# A nanobody against a phasin family protein

The target is a phasin family protein from Actinomycetes: MADAKTTAQNVTADLEATAGRIRELNEKLITAAKQNGNVSLDVYEKTLTDMLSFSQQAADSTQNEVISAITKAHSDYITSITKVFTGAARDALK

The starting nanobody, numbered sequentially like the target, is: EVQLVESGGGLVQPGGSLRLSCVGSGRFAFHYPVGWYRQAPGQEPEFLARITLLGNADYADSVKGRFTISRDLAKSTVYLQMDYLKPEDTAVYYCNAYRSFSGEEAWGQGTQVTVSS

This is the structural model for those sequences.
């Protein structure tokens, strides 16, 4: 009877400790999944910015101010839309 | 190798303001997300703010409304404007950059901010 009560208390403590370890693992997995999503968005933004910078350099090399200005206007527009999109995507990952 | 340099720290009275700068060089000269962290003696580092390449910002609740992160891509510089400073804000402030393609990370050496009457 004292052994049965002590055994029940030990099992309960073991279950609580196990539940704690499972919660910690789940939190780490969710954090890793969110981090992967943020890393992908960071890569996307970097890739886009590099492409737009290359396009601007090509436009500037023509030494034509109109071509350079049109290219910048397109790049600024694309950047603005992309900022809204990636901002919304990051918010969804929270 | 240190490729990030913080500056702008100092002594300020409670209620005052400071602007920190983080300048990147080399592989961190531009076009990466940048974050600010602080560490007081005997404490774990605390996240404060992060800015993405395109300028989206995120803040810790402890500093939201008082701290503002911004960046100037042409100067490879990220700023942390700190307003309404409190003695609890006393710490070494670090900037951090993370290159997502390589997983490579850099930290600055830190700048001391002291808020005391």
């Amino acid at each position: 009877m004292a052994d049965a009560k002590t055994t029940a208390q030990n099992v309960t403590a073991d279950l609580e400790a196990t539940a704690g370890r499972i919660r910690e693992l789940n939190e780490k997995l969710i954090t890793a999944a969110k981090q992967n999503g943020n890393v992908s968005l960071d890569v996307y933004e970097k890739t886009l910015t590099d492409m737009l910078s290359f396009s601007q350099q090509a436009a500037d090399s023509t030494q034509n101010e109109v071509i350079s200005a049109i290219t910048k206007a397109h790049s600024d527009y694309i950047t603005s839309i992309t900022k809204v999109f990636t901002g919304a995507a990051r918010d969804a990952l929270k | 190798e240190v490729q990030l340099v913080e500056s702008g720290g100092g002594l300020v009275q409670p209620g005052g303001s400071l602007r920190l700068s983080c300048v990147g060089s080399g592989r961190f000269a531009f076009h990466y997300p940048v974050g600010w962290y602080r560490q007081a003696p005997g404490q774990e580092p605390e996240f404060l703010a992060r800015i993405t390449l395109l300028g989206n910002a995120d803040y810790a609740d402890s500093v939201k409304g008082r701290f503002t992160i911004s960046r100037d891509l042409a100067k490879s510089t990220v700023y942390l404007q700190m307003d309404y400073l409190k003695p609890e804000d006393t710490a070494v402030y670090y900037c951090n950059a993370y290159r997502s393609f390589s997983g490579e990370e850099a930290w600055g050496q830190g700048t001391q901010v002291t808020v005391s009457s």

All structures and outcomes here are computed predictions, not measurements.

## Round 1: F30R and L53S

The binder's F30, in CDR1, has no lasting target contact, while L53, in CDR2, rests against target E45, K46 and T49. The mutations are predicted to destabilize the complex, and the starting design stays. The variant cannot be placed reliably, though serine probably covers less of the target than leucine does.

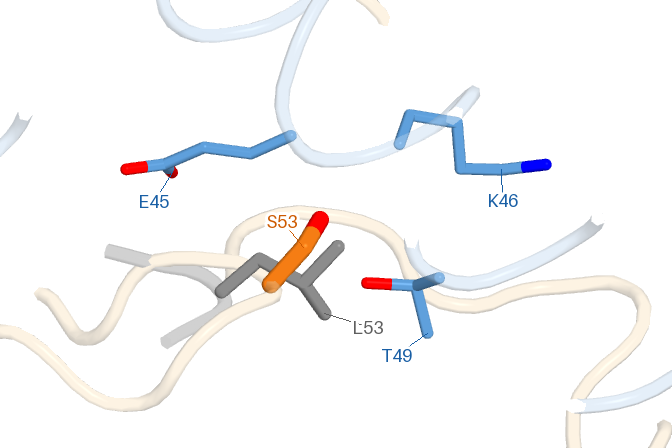
L53S beside target E45, K46 and T49, with the old side chain gray, the new one orange and target residues blue. Each close-up shows one of several predicted models, with close polar atoms joined by dashes; only those that persist from model to model count as bonds in the text.

## Round 2: H31T and S100I

Binder H31 leans on target K46, and S100, in CDR3, touches target V39 and hydrogen-bonds to D42. This pair is predicted to destabilize the complex greatly and is dropped. No dependable binding geometry emerges, but isoleucine has no hydroxyl to offer the aspartate.

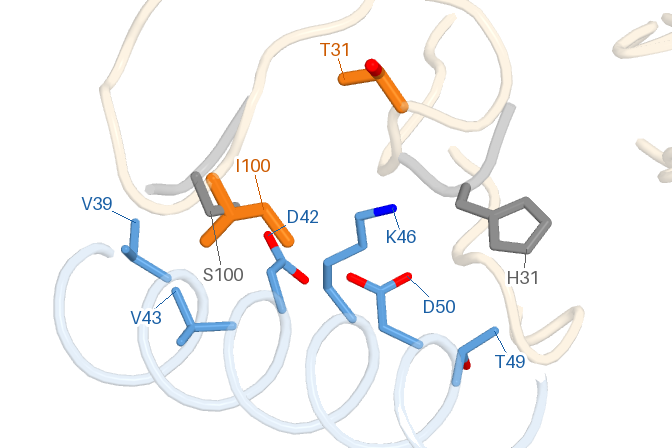
S100I and H31T, laid onto the earlier pose, near target V39, D42 and K46.

## Round 3: H31D and L54I

Besides H31, which meets target K46, this round changes binder L54, which contacts target E45, T82 and K83. The mutations are predicted to stabilize the complex, giving a new best design so far.

I54 keeps those neighbors and adds target T79, suggesting that its branched shape fits well. Binder T52 and N56 gain hydrogen bonds to target E45 and T86, respectively, while binder P33 leaves target D42. These gains may outweigh two unfavorable charge pairings: binder D31 near target D50, and binder R99 near target K46.

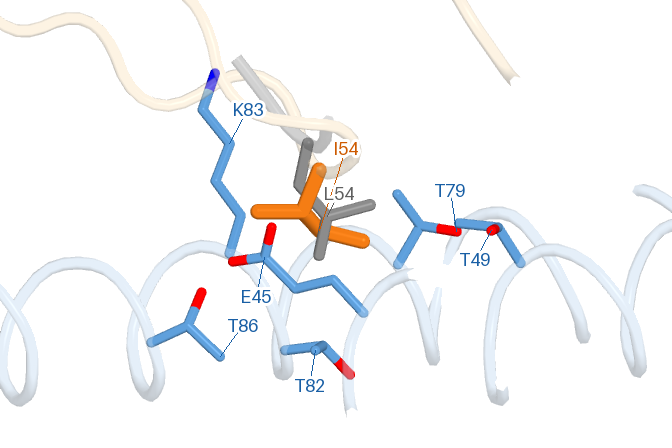
L54I among target E45, T79, T82 and K83.

## Round 4: F30T and T52P

Binder F30 now touches target T49, and T52 hydrogen-bonds to target E45 and lies against R90. Replacing both is predicted to destabilize the complex severely, so neither mutation is kept. The variant's position is uncertain. Proline lacks threonine's hydroxyl and may also distort CDR2.

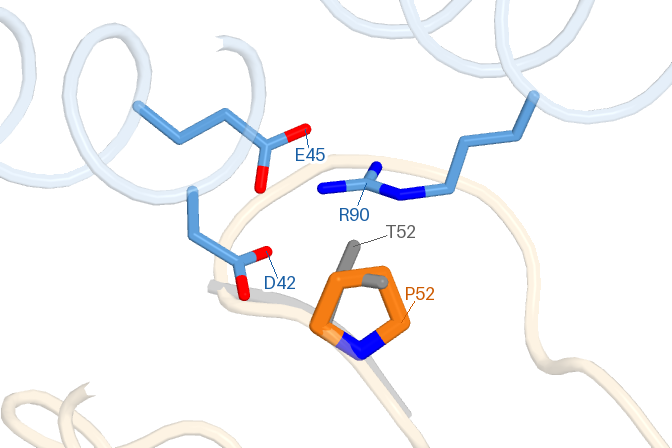
T52P near target D42, E45 and R90.

## Round 5: F30L and F101L

Binder F30 meets target T49, while F101 spans target D42, V43 and K46. The leucines are predicted to destabilize the complex and are discarded. L30 loses its contact and L101 reaches only V43. A new salt bridge from binder R50 to target D42 apparently cannot offset the lost coverage.

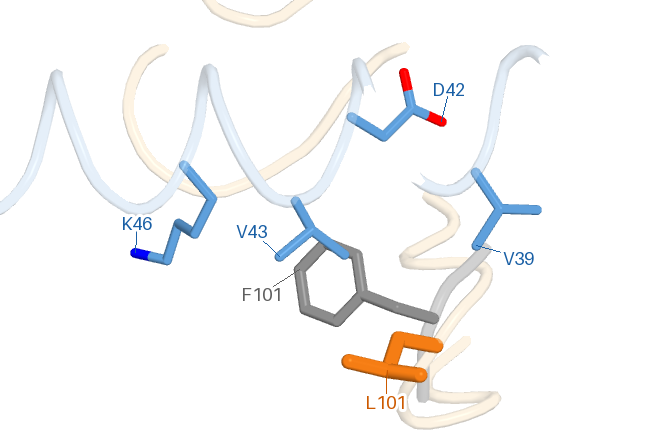
F101L beside target D42, V43 and K46.

## Round 6: L53P and S100M

Binder L53 sits against target E45 and K46, and S100 hydrogen-bonds to target D42. A large destabilization is predicted, and the round 3 design stays. No trustworthy pose is found, though proline may strain the loop and methionine cannot replace serine's hydroxyl.

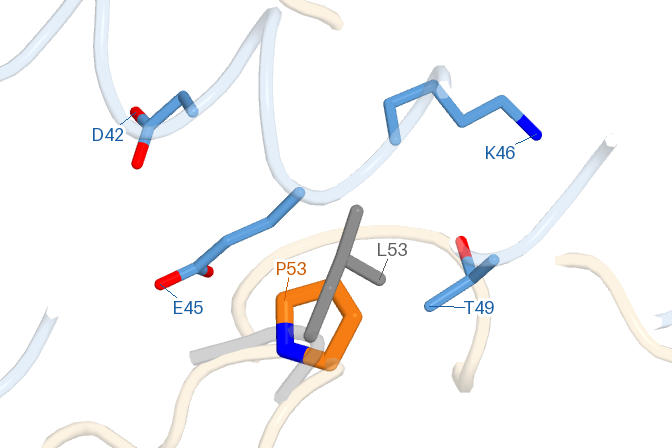
L53P, laid onto the earlier pose, near target E45, K46 and T49.

## Round 7: L53I and R99H

Binder L53 contacts target E45 and K46, and R99 holds its positive charge near that same lysine. The mutations are predicted to destabilize the complex and are set aside.

H99 removes the charge conflict, I53 adds target T49, and the backbones of binder residues 53 and 54 hydrogen-bond to E45. However, binder F101 loses target D42 and K46, which may cost more than these gains repay.

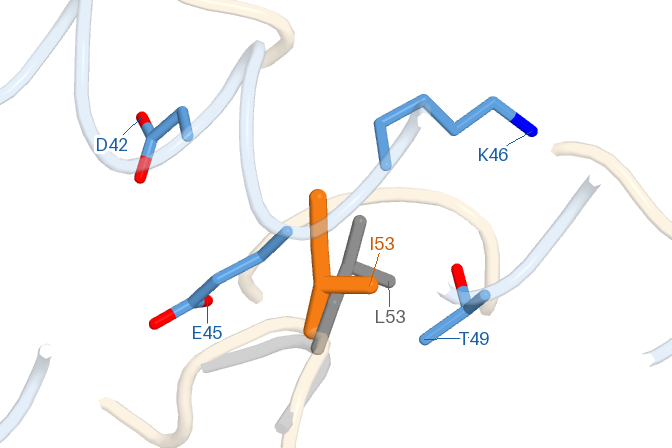
L53I beside target E45, K46 and T49.

## Round 8: A57T and F101W

Binder A57 makes no regular target contact, whereas F101 covers target D42, V43 and K46. Together the mutations are predicted to stabilize the complex, and this becomes the best design so far.

T57 stays clear of the target. W101 keeps the same three partners, and its larger ring may cover V43 and the lysine's hydrocarbon stem more fully. The backbones of binder L53 and I54 gain hydrogen bonds to target E45, and binder N56 trades packing against target K83 for a hydrogen bond to the G87 backbone. Either mutation could be responsible.

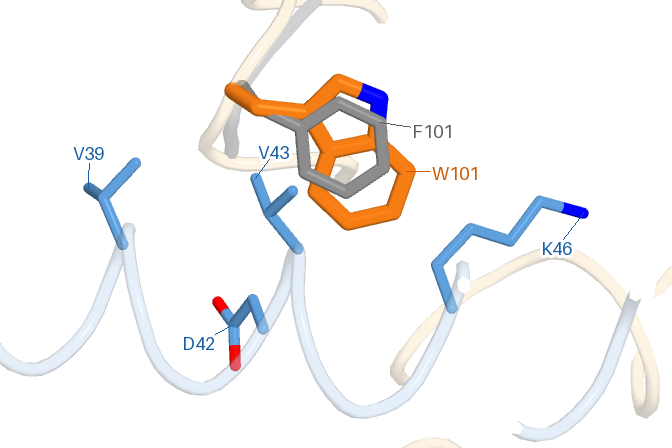
F101W against target D42, V43 and K46.

## Round 9: S100Y and W101Y

Binder S100 hydrogen-bonds to target D42, and W101 lies across D42, V43 and K46. The tyrosines are predicted to destabilize the complex sharply and are rejected. Y100 touches target V39 and D42 without the hydrogen bond, and Y101 retains only V43. The bulky neighbor may keep the second ring from settling.

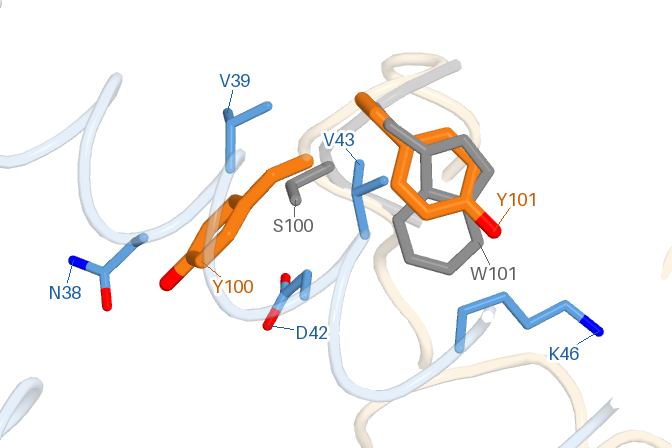
W101Y and S100Y near target V39, D42, V43 and K46.

## Round 10: G55E and S100G

Binder G55 grazes target K83, and S100 bonds to target D42. The pair is predicted to destabilize the complex strongly and is not retained. E55 forms no salt bridge with K83, and G100 only brushes target V39, so the missing hydrogen bond is a likely cost. Binder P33 and R50 engage D42 instead, but R50 also approaches the like-charged target R90.

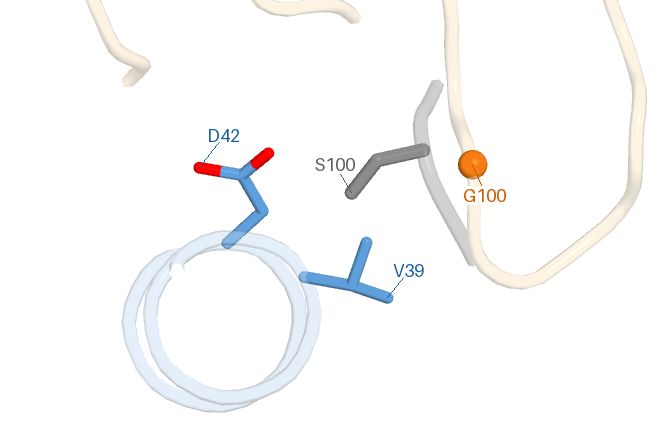
S100G beside target V39 and D42.

## Round 11: D58S and S100G

Binder D58 forms a salt bridge with target K94, and S100 bonds to target D42. The prediction is a much less stable complex, so the round 8 design stays. S58 loses the lysine, G100 scarcely reaches target V39, and binder P33 and R50 shift as in round 10. Removing two polar anchors plausibly explains the result.

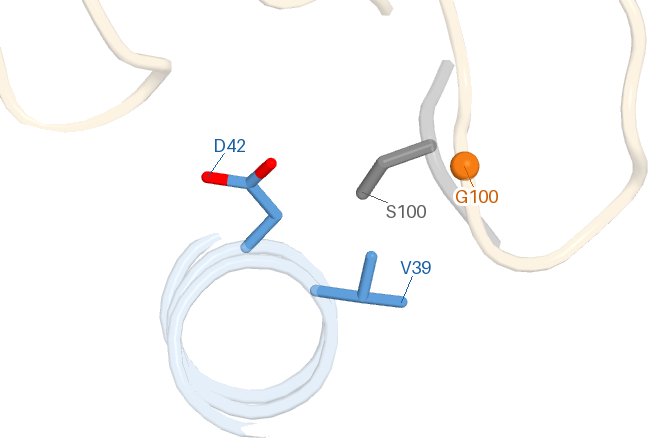
S100G with target V39 and D42.

## Round 12: D31Y and G55T

Binder D31 by now forms a salt bridge with target K46, while G55 skims target K83. These mutations are predicted to destabilize the complex greatly and are abandoned. The variant has no reliable placement, but tyrosine cannot supply the negative charge that complements K46.

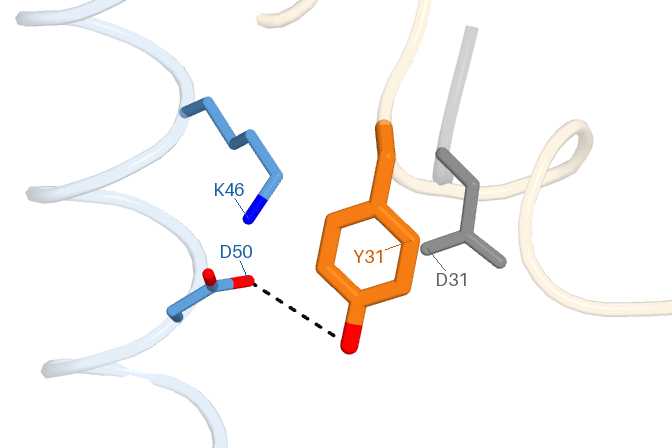
D31Y near target K46 and D50.

## Round 13: G55L and D58E

Binder G55 lies at the edge of target K83, and D58 pairs with target K94. A substantial destabilization is predicted, and both mutations are dropped.

L55 gains no real contact, and E58 keeps the charge but loses the salt bridge. Binder N56 regains packing against K83, yet the backbone hydrogen bonds involving target E45 and G87 disappear. CDR2 may depend on glycine's flexibility, aspartate's shorter reach, or both.

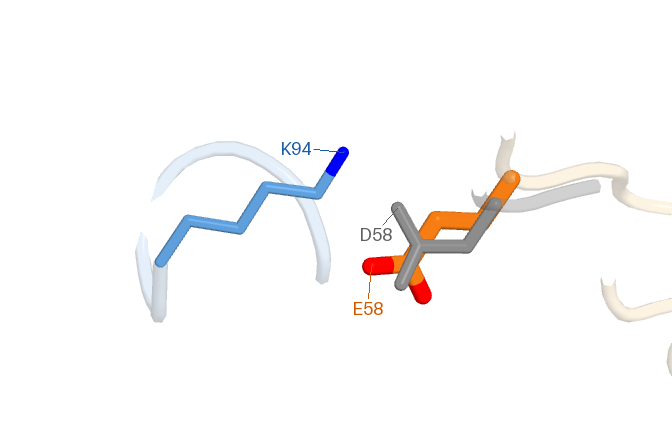
D58E beside target K94.

## Round 14: S100R and W101F

Binder S100 bonds to target D42, next to W101 on D42, V43 and K46. The mutations are predicted to destabilize the complex heavily and are not kept.

F101 preserves all three contacts. R100 touches target N38 and V39 and forms a salt bridge with D42, but approaches target R90. Binder N56 swaps its bond to target G87 for packing against K83. Charge repulsion and the smaller ring may both contribute.

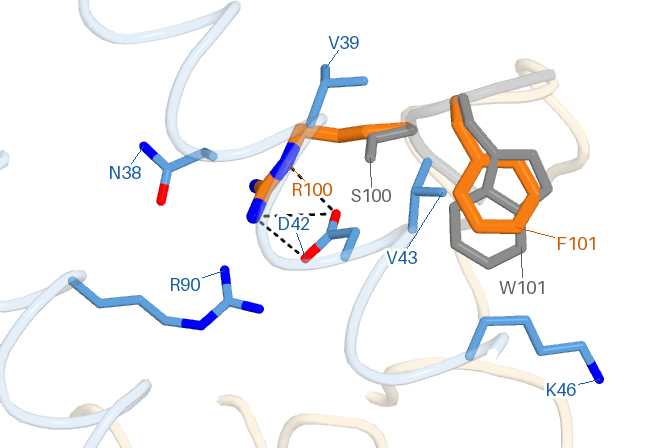
W101F and S100R among target V39, D42, V43, K46 and R90.

## Round 15: R99Y and S100R

Binder R99 sits near target K46, and S100 bonds to target D42. Changing both is predicted to leave the complex far less stable, and the round 8 design stays. Neither new residue holds a target contact, suggesting that relief of the charge conflict cannot make up for losing D42.

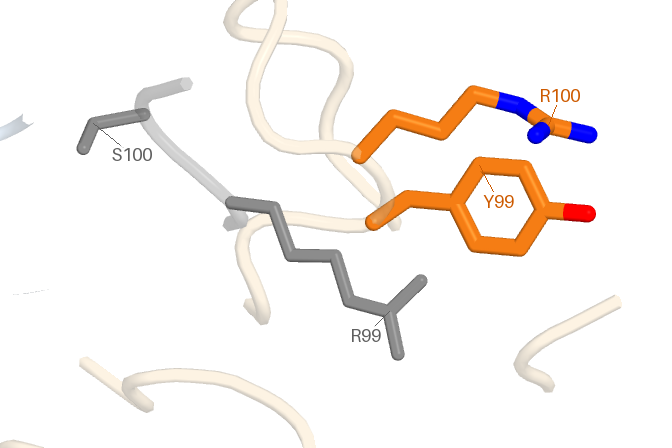
S100R and R99Y, with the old binder laid onto the new pose and no target residue close enough to draw.

## Round 16: F30H and V34T

Neither binder F30 nor V34 has a persistent target contact at this stage. The mutations are predicted to stabilize the complex and are carried into a new best design so far. H30 just brushes target K46 and T34 touches no target residue, so the contacts do not explain the gain.

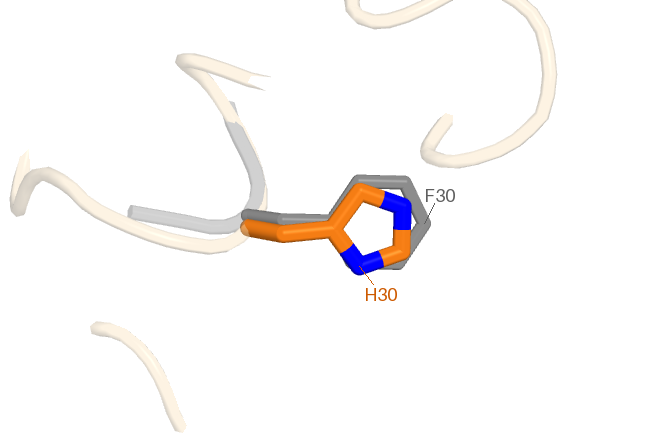
F30H, with no target residue close enough to draw.

## Round 17: G55W and D58E

Binder G55 grazes target K83, and D58 pairs with target K94. The pair is predicted to destabilize the complex and is discarded. W55 does rest against K83, but E58 loses K94 and binder T52 leaves target R90. The new packing probably fails to repay those losses.

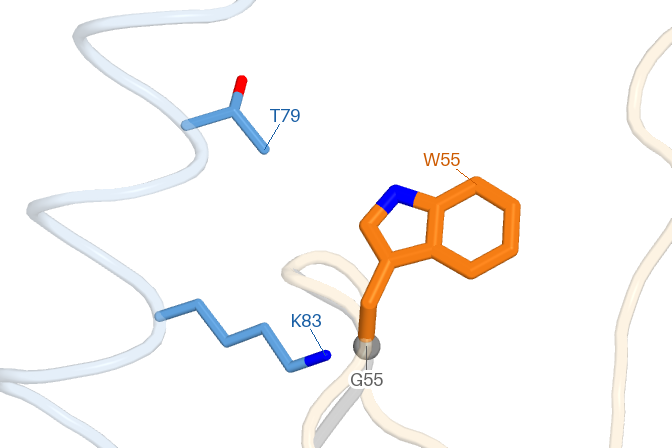
G55W near target T79 and K83.

## What this target wants from a binder

The best design overall comes from round 16 and carries F30H, H31D, V34T, L54I, A57T and F101W. It is predicted to form a far more stable complex than the starting nanobody, with a confidently modelled interface.

Its sequence is: EVQLVESGGGLVQPGGSLRLSCVGSGRFAHDYPTGWYRQAPGQEPEFLARITLIGNTDYADSVKGRFTISRDLAKSTVYLQMDYLKPEDTAVYYCNAYRSWSGEEAWGQGTQVTVSS

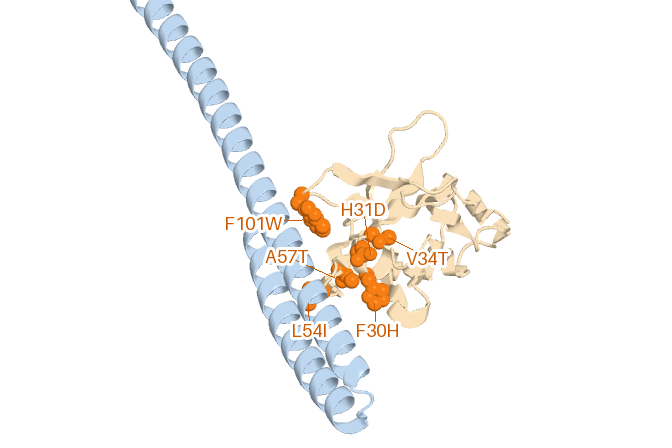
The final complex, with the target pale blue, the binder pale orange and side chains that differ from the start as orange spheres.

The predictions favor nonpolar packing framed by precisely placed polar groups. In CDR2, binder L53 lies against target K46, I54 meets target E45, T79, T82 and K83, and both backbones bond to E45. Two small polar binder residues flank them: T52 bonds to E45 and touches target R90, while N56 bonds to target T86 and the backbones of K83 and G87.

In CDR3, the predictions favor a broad aromatic ring at binder position 101, over target D42, V43 and K46, and serine at 100 to bond to D42. Aspartates at binder positions 31 and 58 complement target K46 and K94.

The predictions argue against replacing binder S100, G55 or D58, putting proline at 52 or 53, or shrinking residue 101. Because every mutation came with a partner, these preferences remain inferences about individual positions.